Biochemist: The target is a PqqD family protein from Bacteroidota, possibly just one domain: MRLKRKLAISENGFIFDPTTGESFSTNNEGIEIIQLLNQQKSDEEIKKYFIENYDIDETGFERSYLDFVTTLRYFNLIEDEQN

The starting binder is an antibody Fv, numbered sequentially along each chain: VH: QVQLVQSGAEVKKPGSSVKVSCKASGGSISDFIVSWVRQAPGQGLEWMGWIKSLFGMTNYAQKFQGRVIITADESSNTAYMELNSLKSEDTAVYYCAKEPMGTRTSDGLTKGQGLDIWGQGTMVTVSS VL: DIVLTQTPLSLPVSLGDQASISCRSSQSVVDSDGYLALHWYLQKPGQSPKLLIYKISERYSGVPDRFSGSGSGTDFTLKISRVEAEDLGVYFCSQSEPAVRYTFGAGTKLELK

Predicted structure:
């Protein structure tokens, strides 16, 4: 999955959706997730990256990551899957 | 037991900015959702936005989009709310309040279970 | 945004009375998982709001059983079976749907006749 290409995403974690006029923000770790998602990395690849580079337990990361991605989907920021 | 302690009262001029802090103790800020809620004198409660601290994801009330910035600093266990371009109608008590990152939905979203702990409030007065 | 309409805005009572406060939402606050995002708060004069009822009907820790919440769909009710002096103040309903931005009702002042 990836974020919608129309979004304006800044280096400091500001996200603007020009179709709704809504804005959101995230921190540096959230920016990294977004970058990895936009590179088409899998959930397992992203988890492995964070476990290896941060002092965070696997279960805690899995829950927080799923919440983050689902939040992006609720905000209508995730590109629809193509069939 | 979690406690939220806010920064002290402020008097501001129109057009300026205010940044209110909310320090958590008895728990990690990364384990809950922090909301900012304000109350003008004699008025009801008005939700401004929330932050989920681990990834710093925010959601802002539409009324405050473009003027409010909510952040969190995990190293100091503190959340912040900054309100810009202040007007006299921004005179209010500003509260931080938390809810646990509680039971998730079947699609994995953590839904709030109510704002169970509130800070003491910070009076911000905007006058010329 | 979901608008929450509280009635009445002022509710004068005598101690020992039963009190009932209504909150109506412009949209359903029950999601497909049955997660119930409607809550009630009490704010006493000079104090921060305090959580009273969460998820429509669950009493928060330390809340007396004379308080009960009920409702479904868009219509919700807070009841106090026997009003005590410590119950006086302003009651707010709130919804906490993450994708729809949180909102509060305008409040109901419970006050002595």
């Amino acid at each position: 999955m990836r974020l919608k290409r129309k979004l304006a995403i800044s280096e400091n974690g500001f996200i603007f959706d020009p179709t709704t006029g809504e804005s959101f923000s995230t921190n540096n770790e959230g920016i990294e997730i977004i970058q990895l998602l936009n590179q088409q990395k899998s959930d397992e690849e992203i988890k492995k990256y964070f476990i290896e580079n941060y002092d965070i337990d696997e279960t805690g990361f899995e829950r927080s990551y799923l919440d983050f991605v689902t939040t992006l989907r609720y905000f209508n920021l995730i590109e629809d899957e193509q069939n | 037991q979690v406690q939220l302690v806010q920064s002290g009262a402020e008097v501001k001029k129109p057009g300026s900015s205010v940044k209110v802090s909310c320090k958590a103790s008895g728990g990690s800020i990364s384990d809950f959702i922090v909301s900012w809620v304000r109350q003008a004198p004699g008025q009801g409660l008005e939700w401004m936005g929330w932050i989920k601290s681990l990834f710093g994801m925010t959601n802002y009330a539409q009324k405050f989009q473009g003027r409010v910035i909510i952040t969190a600093d995990e190293s100091s266990n503190t959340a912040y709310m900054e309100l810009n371009s202040l007007k006299s109608e921004d005179t209010a008590v500003y509260y931080c309040a938390k809810e646990p990152m509680g039971t998730r939905t079947s699609d994995g979203l953590t839904k709030g279970q109510g704002l169970d702990i509130w800070g003491q409030g910070t009076m911000v007065t905007v006058s010329s | 945004d979901i608008v929450l309409t509280q009635t009445p805005l002022s509710l004068p009572v005598s101690l020992g009375d039963q009190a009932s406060i209504s909150c109506r939402s412009s949209q359903s606050v029950v999601d497909s998982d049955g997660y119930l995002a409607l809550h009630w708060y009490l704010q006493k004069p000079g104090q921060s709001p305090k959580l009273l009822i969460y998820k429509i009907s669950e009493r928060y820790s330390g809340v007396p059983d004379r308080f009960s919440g009920s409702g479904s769909g868009t219509d919700f009710t807070l009841k106090i079976s026997r009003v005590e002096a410590e119950d006086l103040g302003v009651y707010f309903c709130s919804q906490s749907e993450p994708a729809v931005r949180y909102t509060f009702g305008a409040g109901t002042k419970l006050e002595l006749k």

Where does it sit?

Structural biologist: Against helices bearing target F68, T71, Y74 and F75, and a neighbouring strand, E22 to S25. All structures and binding effects here are computed estimates, not measurements.

Biochemist: Take VH K to R at position 52, F to Y at 55, G to E at 56 and D to T at 107. Is that a worse binder?

Structural biologist: Yes, it is predicted to bind worse. VH R52 lacks lysine's salt bridge to target D67, and VH T107 loses aspartate's hydrogen bonds to target T70 and Y74. VH Y55 keeps phenylalanine's contacts and E56 touches target N27, but the pose shifts. The start remains the working design.

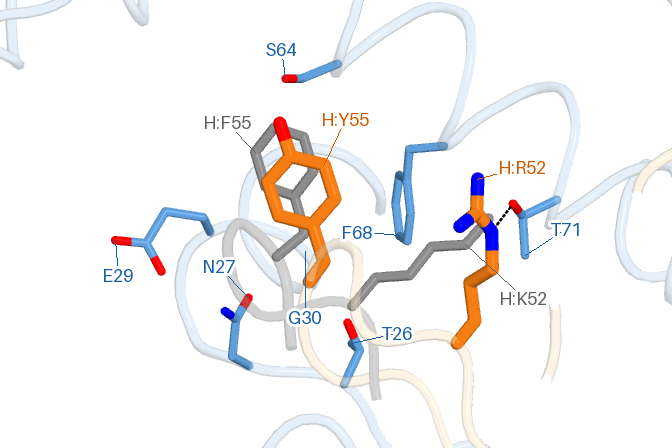
VH F55Y and K52R, old side chains gray and new orange, with target residues including N27, F68 and T71 in blue. The close-ups each come from a single predicted structure, whose polar contacts are dashed; the description keeps to bonds found in a majority of the models.

Biochemist: How should VH N to D at position 59, M to A at 101, G to R at 108 and L to W at 109 rank?

Structural biologist: Far below the working design, with no reliable pose predicted. VH N59 originally touches target F75, and L109 meets target T70, T71 and Y74. Added charge or bulk may fit poorly, but the cause is unresolved.

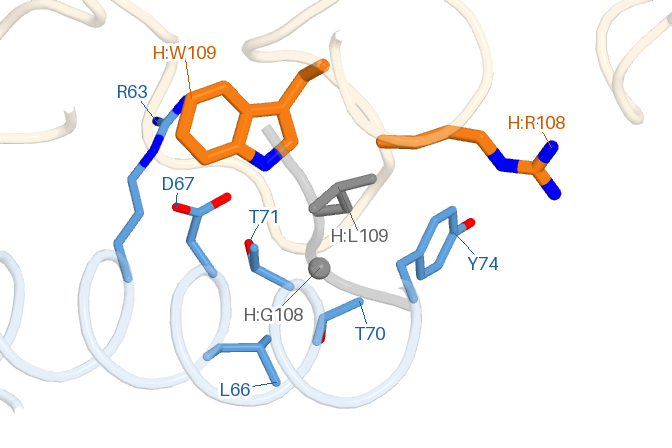
VH L109W and G108R, overlaid on the earlier pose, near target D67, T70 and Y74.

Biochemist: Is VH F to Y at position 55, G to E at 56, D to N at 107 and L to I at 109 an upgrade?

Structural biologist: No, a predicted downgrade. VH Y55 and E56 touch target N27, but the pose shifts, and VH N107 and I109 let go of the helix around target T70. Even similar side chains need not preserve contacts.

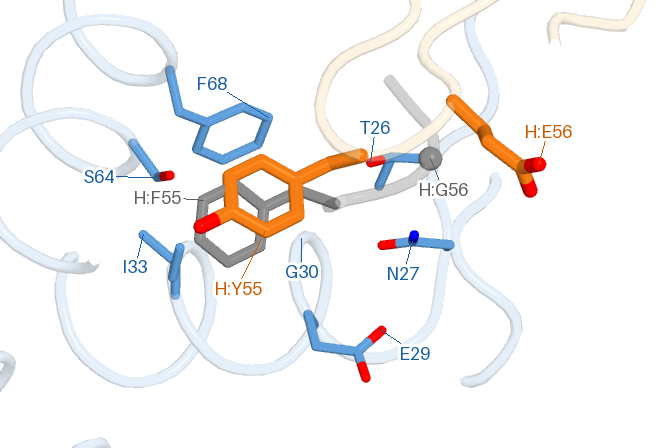
VH F55Y and G56E beside target N27, I33 and F68.

Biochemist: Does VL A to L at position 99 with R to H at 101 compromise binding?

Structural biologist: No, the prediction roughly matches the working design, which stays. VL 99 trades contact with target Y74 for a graze of F75. VL H101 hydrogen-bonds to target E22 in place of arginine's salt bridge, so that charge pair seems dispensable.

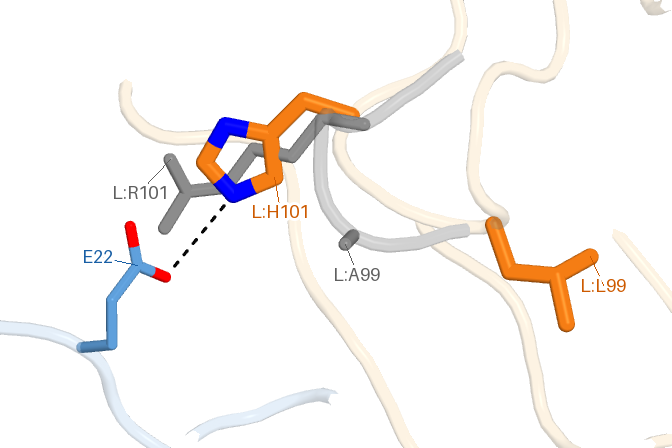
VL A99L and R101H near target E22, with the old binder overlaid on the new pose.

Biochemist: Is binding worse after VH F to Y at position 55, M to L at 101, T to N at 103 and D to N at 107?

Structural biologist: Yes, worse in the prediction. VH L101 newly reaches target Y74, Y55 keeps its contacts and 103 stays uninvolved. However, VH N107 disengages and, as the pose shifts, VH M57 leaves target F75. The losses apparently outweigh the gain.

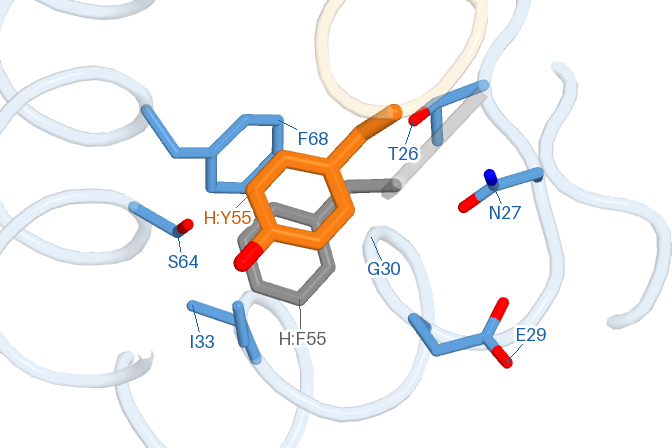
VH F55Y among target G30, I33 and F68.

Biochemist: Where does VH L to W at position 109 with VL P to G at 98 rank?

Structural biologist: Below the working design, by prediction. The tryptophan lies against target L66 instead of T70, T71 and Y74. VL 98 loses its faint touch on target F75, and VH W50 and M57 leave that ring too. Uncovering this hydrophobic surface may be the cost.

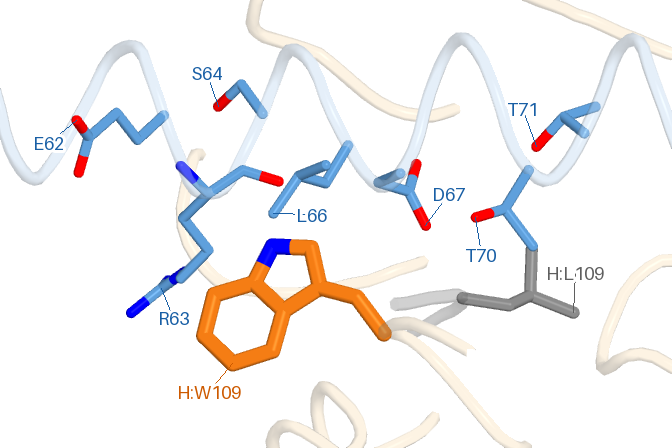
VH L109W near target L66, T70 and T71.

Biochemist: Is VH F to Y at position 55, G to E at 56 and D to T at 107, plus VL S to T at 96, an upgrade?

Structural biologist: No, a large predicted downgrade. VH Y55 and E56 again touch target N27, while VH T107 disengages. The pose shifts, and VH T58, Y60 and Q65 lose hydrogen bonds to the target strand. VL 96 makes no lasting contact either way, so the size of the drop is hard to explain.

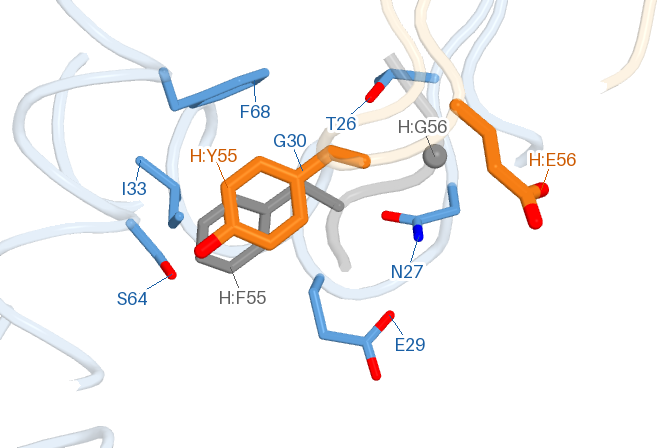
VH F55Y and G56E beside target T26, N27 and F68.

Biochemist: Does VH L to I at position 54, T to N at 58, N to Q at 59 and D to N at 107 compromise binding?

Structural biologist: Yes, it is expected to. VH I54 trades a backbone hydrogen bond to target N27 for contact with S64, and VH Q59 moves from target F75 to E22 and F24. VH N58 keeps only the backbone pairing among threonine's hydrogen bonds to target S25, and VH N107 disengages. Lost polar contacts may explain it.

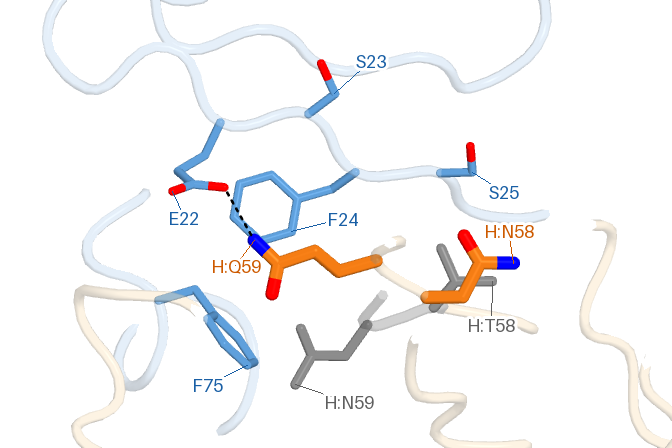
VH T58N and N59Q near target E22, F24 and S25.

Biochemist: Is it a worse binder with VH L to I at position 54, M to F at 101, G to P at 102 and L to V at 109?

Structural biologist: No, it is predicted to bind better, and becomes the working design. In a shifted pose, VH I54 nestles against target S64, D67 and F68. VH 101 and 102 previously had no steady contact; now the phenylalanine meets target T71, Y74 and F75, and the proline T70 and Y74. Covering those aromatic rings plausibly offsets VH V109 disengaging and K52 losing its salt bridge, though no replacement is isolated.

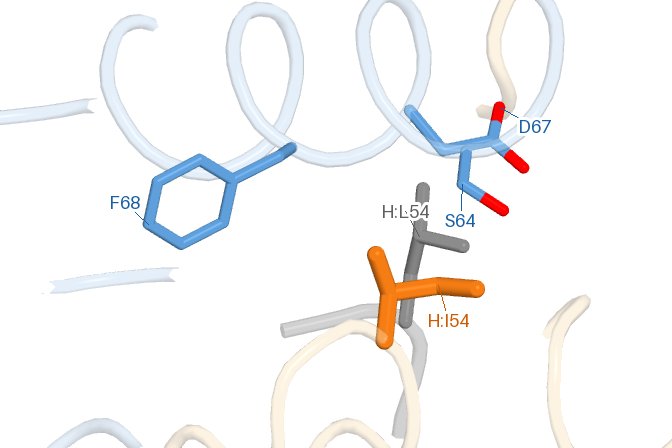
VH L54I near target S64, D67 and F68, with the old binder overlaid on the new pose.

Biochemist: How should VH I to L at position 33 with VL S to T at 96 rank?

Structural biologist: Above the working design in predicted binding, so both carry forward. VH 33 loses its contact with target F75, and VL 96 still has none. The contacts don't explain the gain.

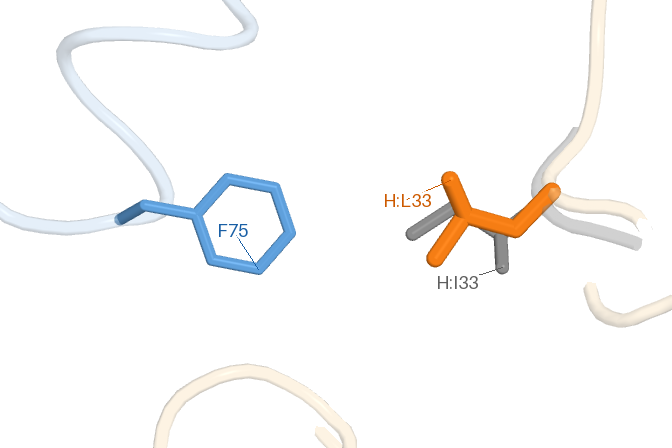
VH I33L near target F75.

Biochemist: Is VH E to I at position 99, T to S at 110 and K to R at 111, with VL E to Q at 97, an upgrade?

Structural biologist: Yes, a predicted upgrade, and the new working design. VH R111 keeps lysine's contact with target Y74 and adds a hydrogen bond to its backbone, which suits arginine's hydrogen-donating tip. The other positions make no steady contact, but removing glutamates might help against this acidic target.

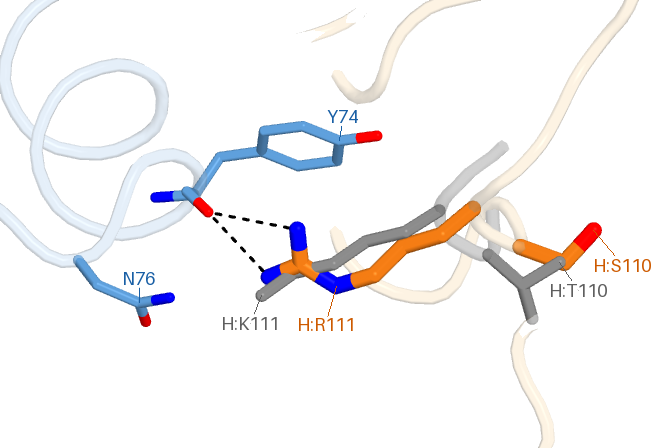
VH K111R and T110S near target Y74 and N76.

Biochemist: Does VH F to D at position 55 with VL A to L at 99 compromise binding?

Structural biologist: Yes, severely in the prediction, with no dependable pose. In the working design, VH F55 sits among target E29, G30, I33, S64 and F68, and VL A99 against target E22 and F24. I suspect the aspartate, which puts a negative charge in a partly hydrophobic pocket beside a glutamate.

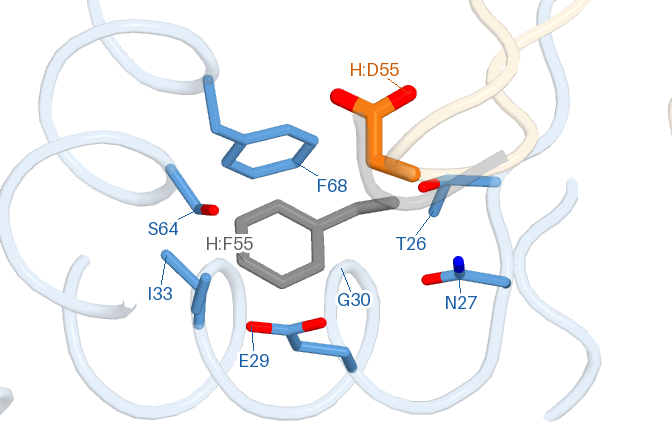
VH F55D among target E29, I33 and F68.

Biochemist: Is binding worse after VH F to N at position 55, T to W at 58, F to E at 101 and R to F at 104?

Structural biologist: Yes, predicted to be far worse. The pose shifts, and VH N55 leaves the pocket to hydrogen-bond with target D67 and T71. VH W58 still pairs with target S25. VH E101 abandons target T71, Y74 and F75; VH F104 takes them over, giving up arginine's contacts with target R63, L66 and D67. That substitute ring apparently cannot cover the losses.

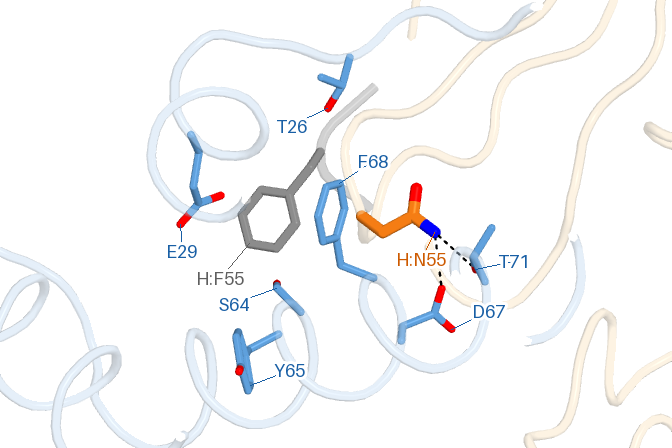
VH F55N near target D67, F68 and T71.

Biochemist: Where does VH F to Y at position 55 with F to V at 101 rank?

Structural biologist: Below the working design, as modelled. VH Y55 retains the pocket contacts, but the smaller V101 reaches only target Y74, losing T71 and F75. Reduced coverage or a poorly accommodated hydroxyl could be responsible.

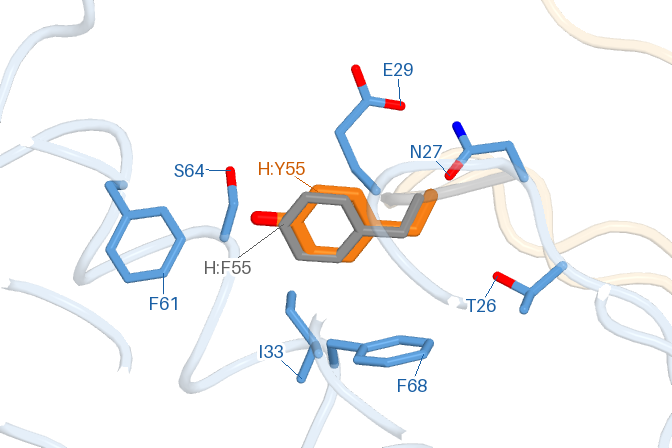
VH F55Y among target I33, F61 and F68.

Biochemist: Is VH F to W at position 55 with T to H at 58 an upgrade?

Structural biologist: No, a large predicted downgrade. VH W55 touches the same residues as phenylalanine, and H58 keeps the backbone pairing with target S25 while leaning against it. Crowding is possible, but the contacts don't account for the drop.

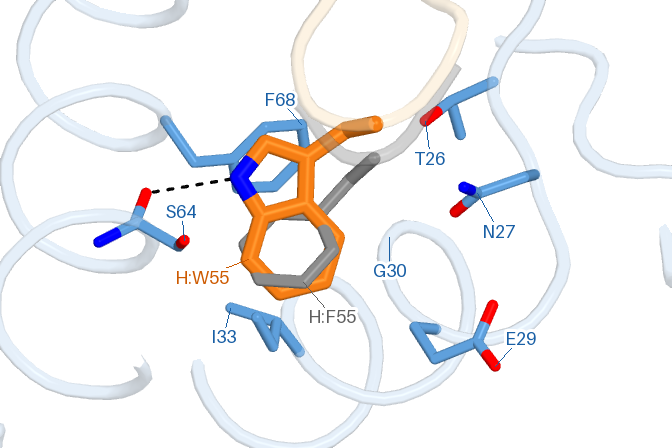
VH F55W among target G30, I33 and F68.

Biochemist: Which design is best overall?

Structural biologist: The working design that gained VH R111, confidently posed and predicted to bind far better than the start: VH: QVQLVQSGAEVKKPGSSVKVSCKASGGSISDFLVSWVRQAPGQGLEWMGWIKSIFGMTNYAQKFQGRVIITADESSNTAYMELNSLKSEDTAVYYCAKIPFPTRTSDGVSRGQGLDIWGQGTMVTVSS VL: DIVLTQTPLSLPVSLGDQASISCRSSQSVVDSDGYLALHWYLQKPGQSPKLLIYKISERYSGVPDRFSGSGSGTDFTLKISRVEAEDLGVYFCSQTQPAVRYTFGAGTKLELK

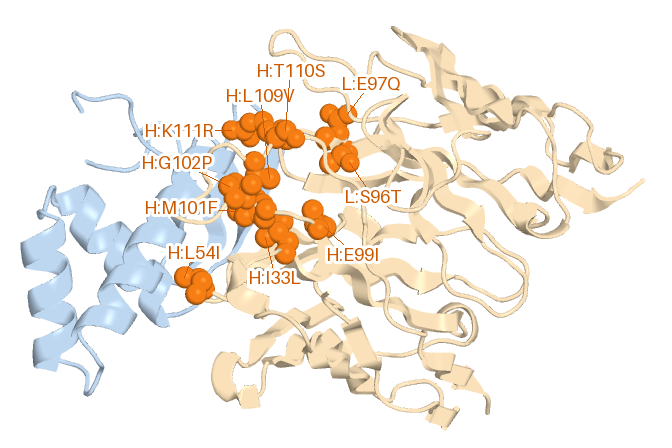
The final complex, target pale blue and binder pale orange, with side chains that differ from the start as orange spheres.

Biochemist: So what does this target want?

Structural biologist: The predictions favor phenylalanine at VH 55, in the pocket by target I33 and F68, with isoleucine at VH 54 alongside. They favor hydrophobic cover over target Y74 and F75 from VH F101, P102, W50 and VL V100, with VH R111 bonding to the Y74 backbone. Small polar VH T58 and N59 hold the target strand.

They argue against replacing VH F55, putting bulky rings at VH 58 or 109, or making VH 101 small or acidic. Every design replacing VH D107 also falls back, although that residue has no steady contact in the final pose. Since replacements always come in groups, these preferences remain inferences.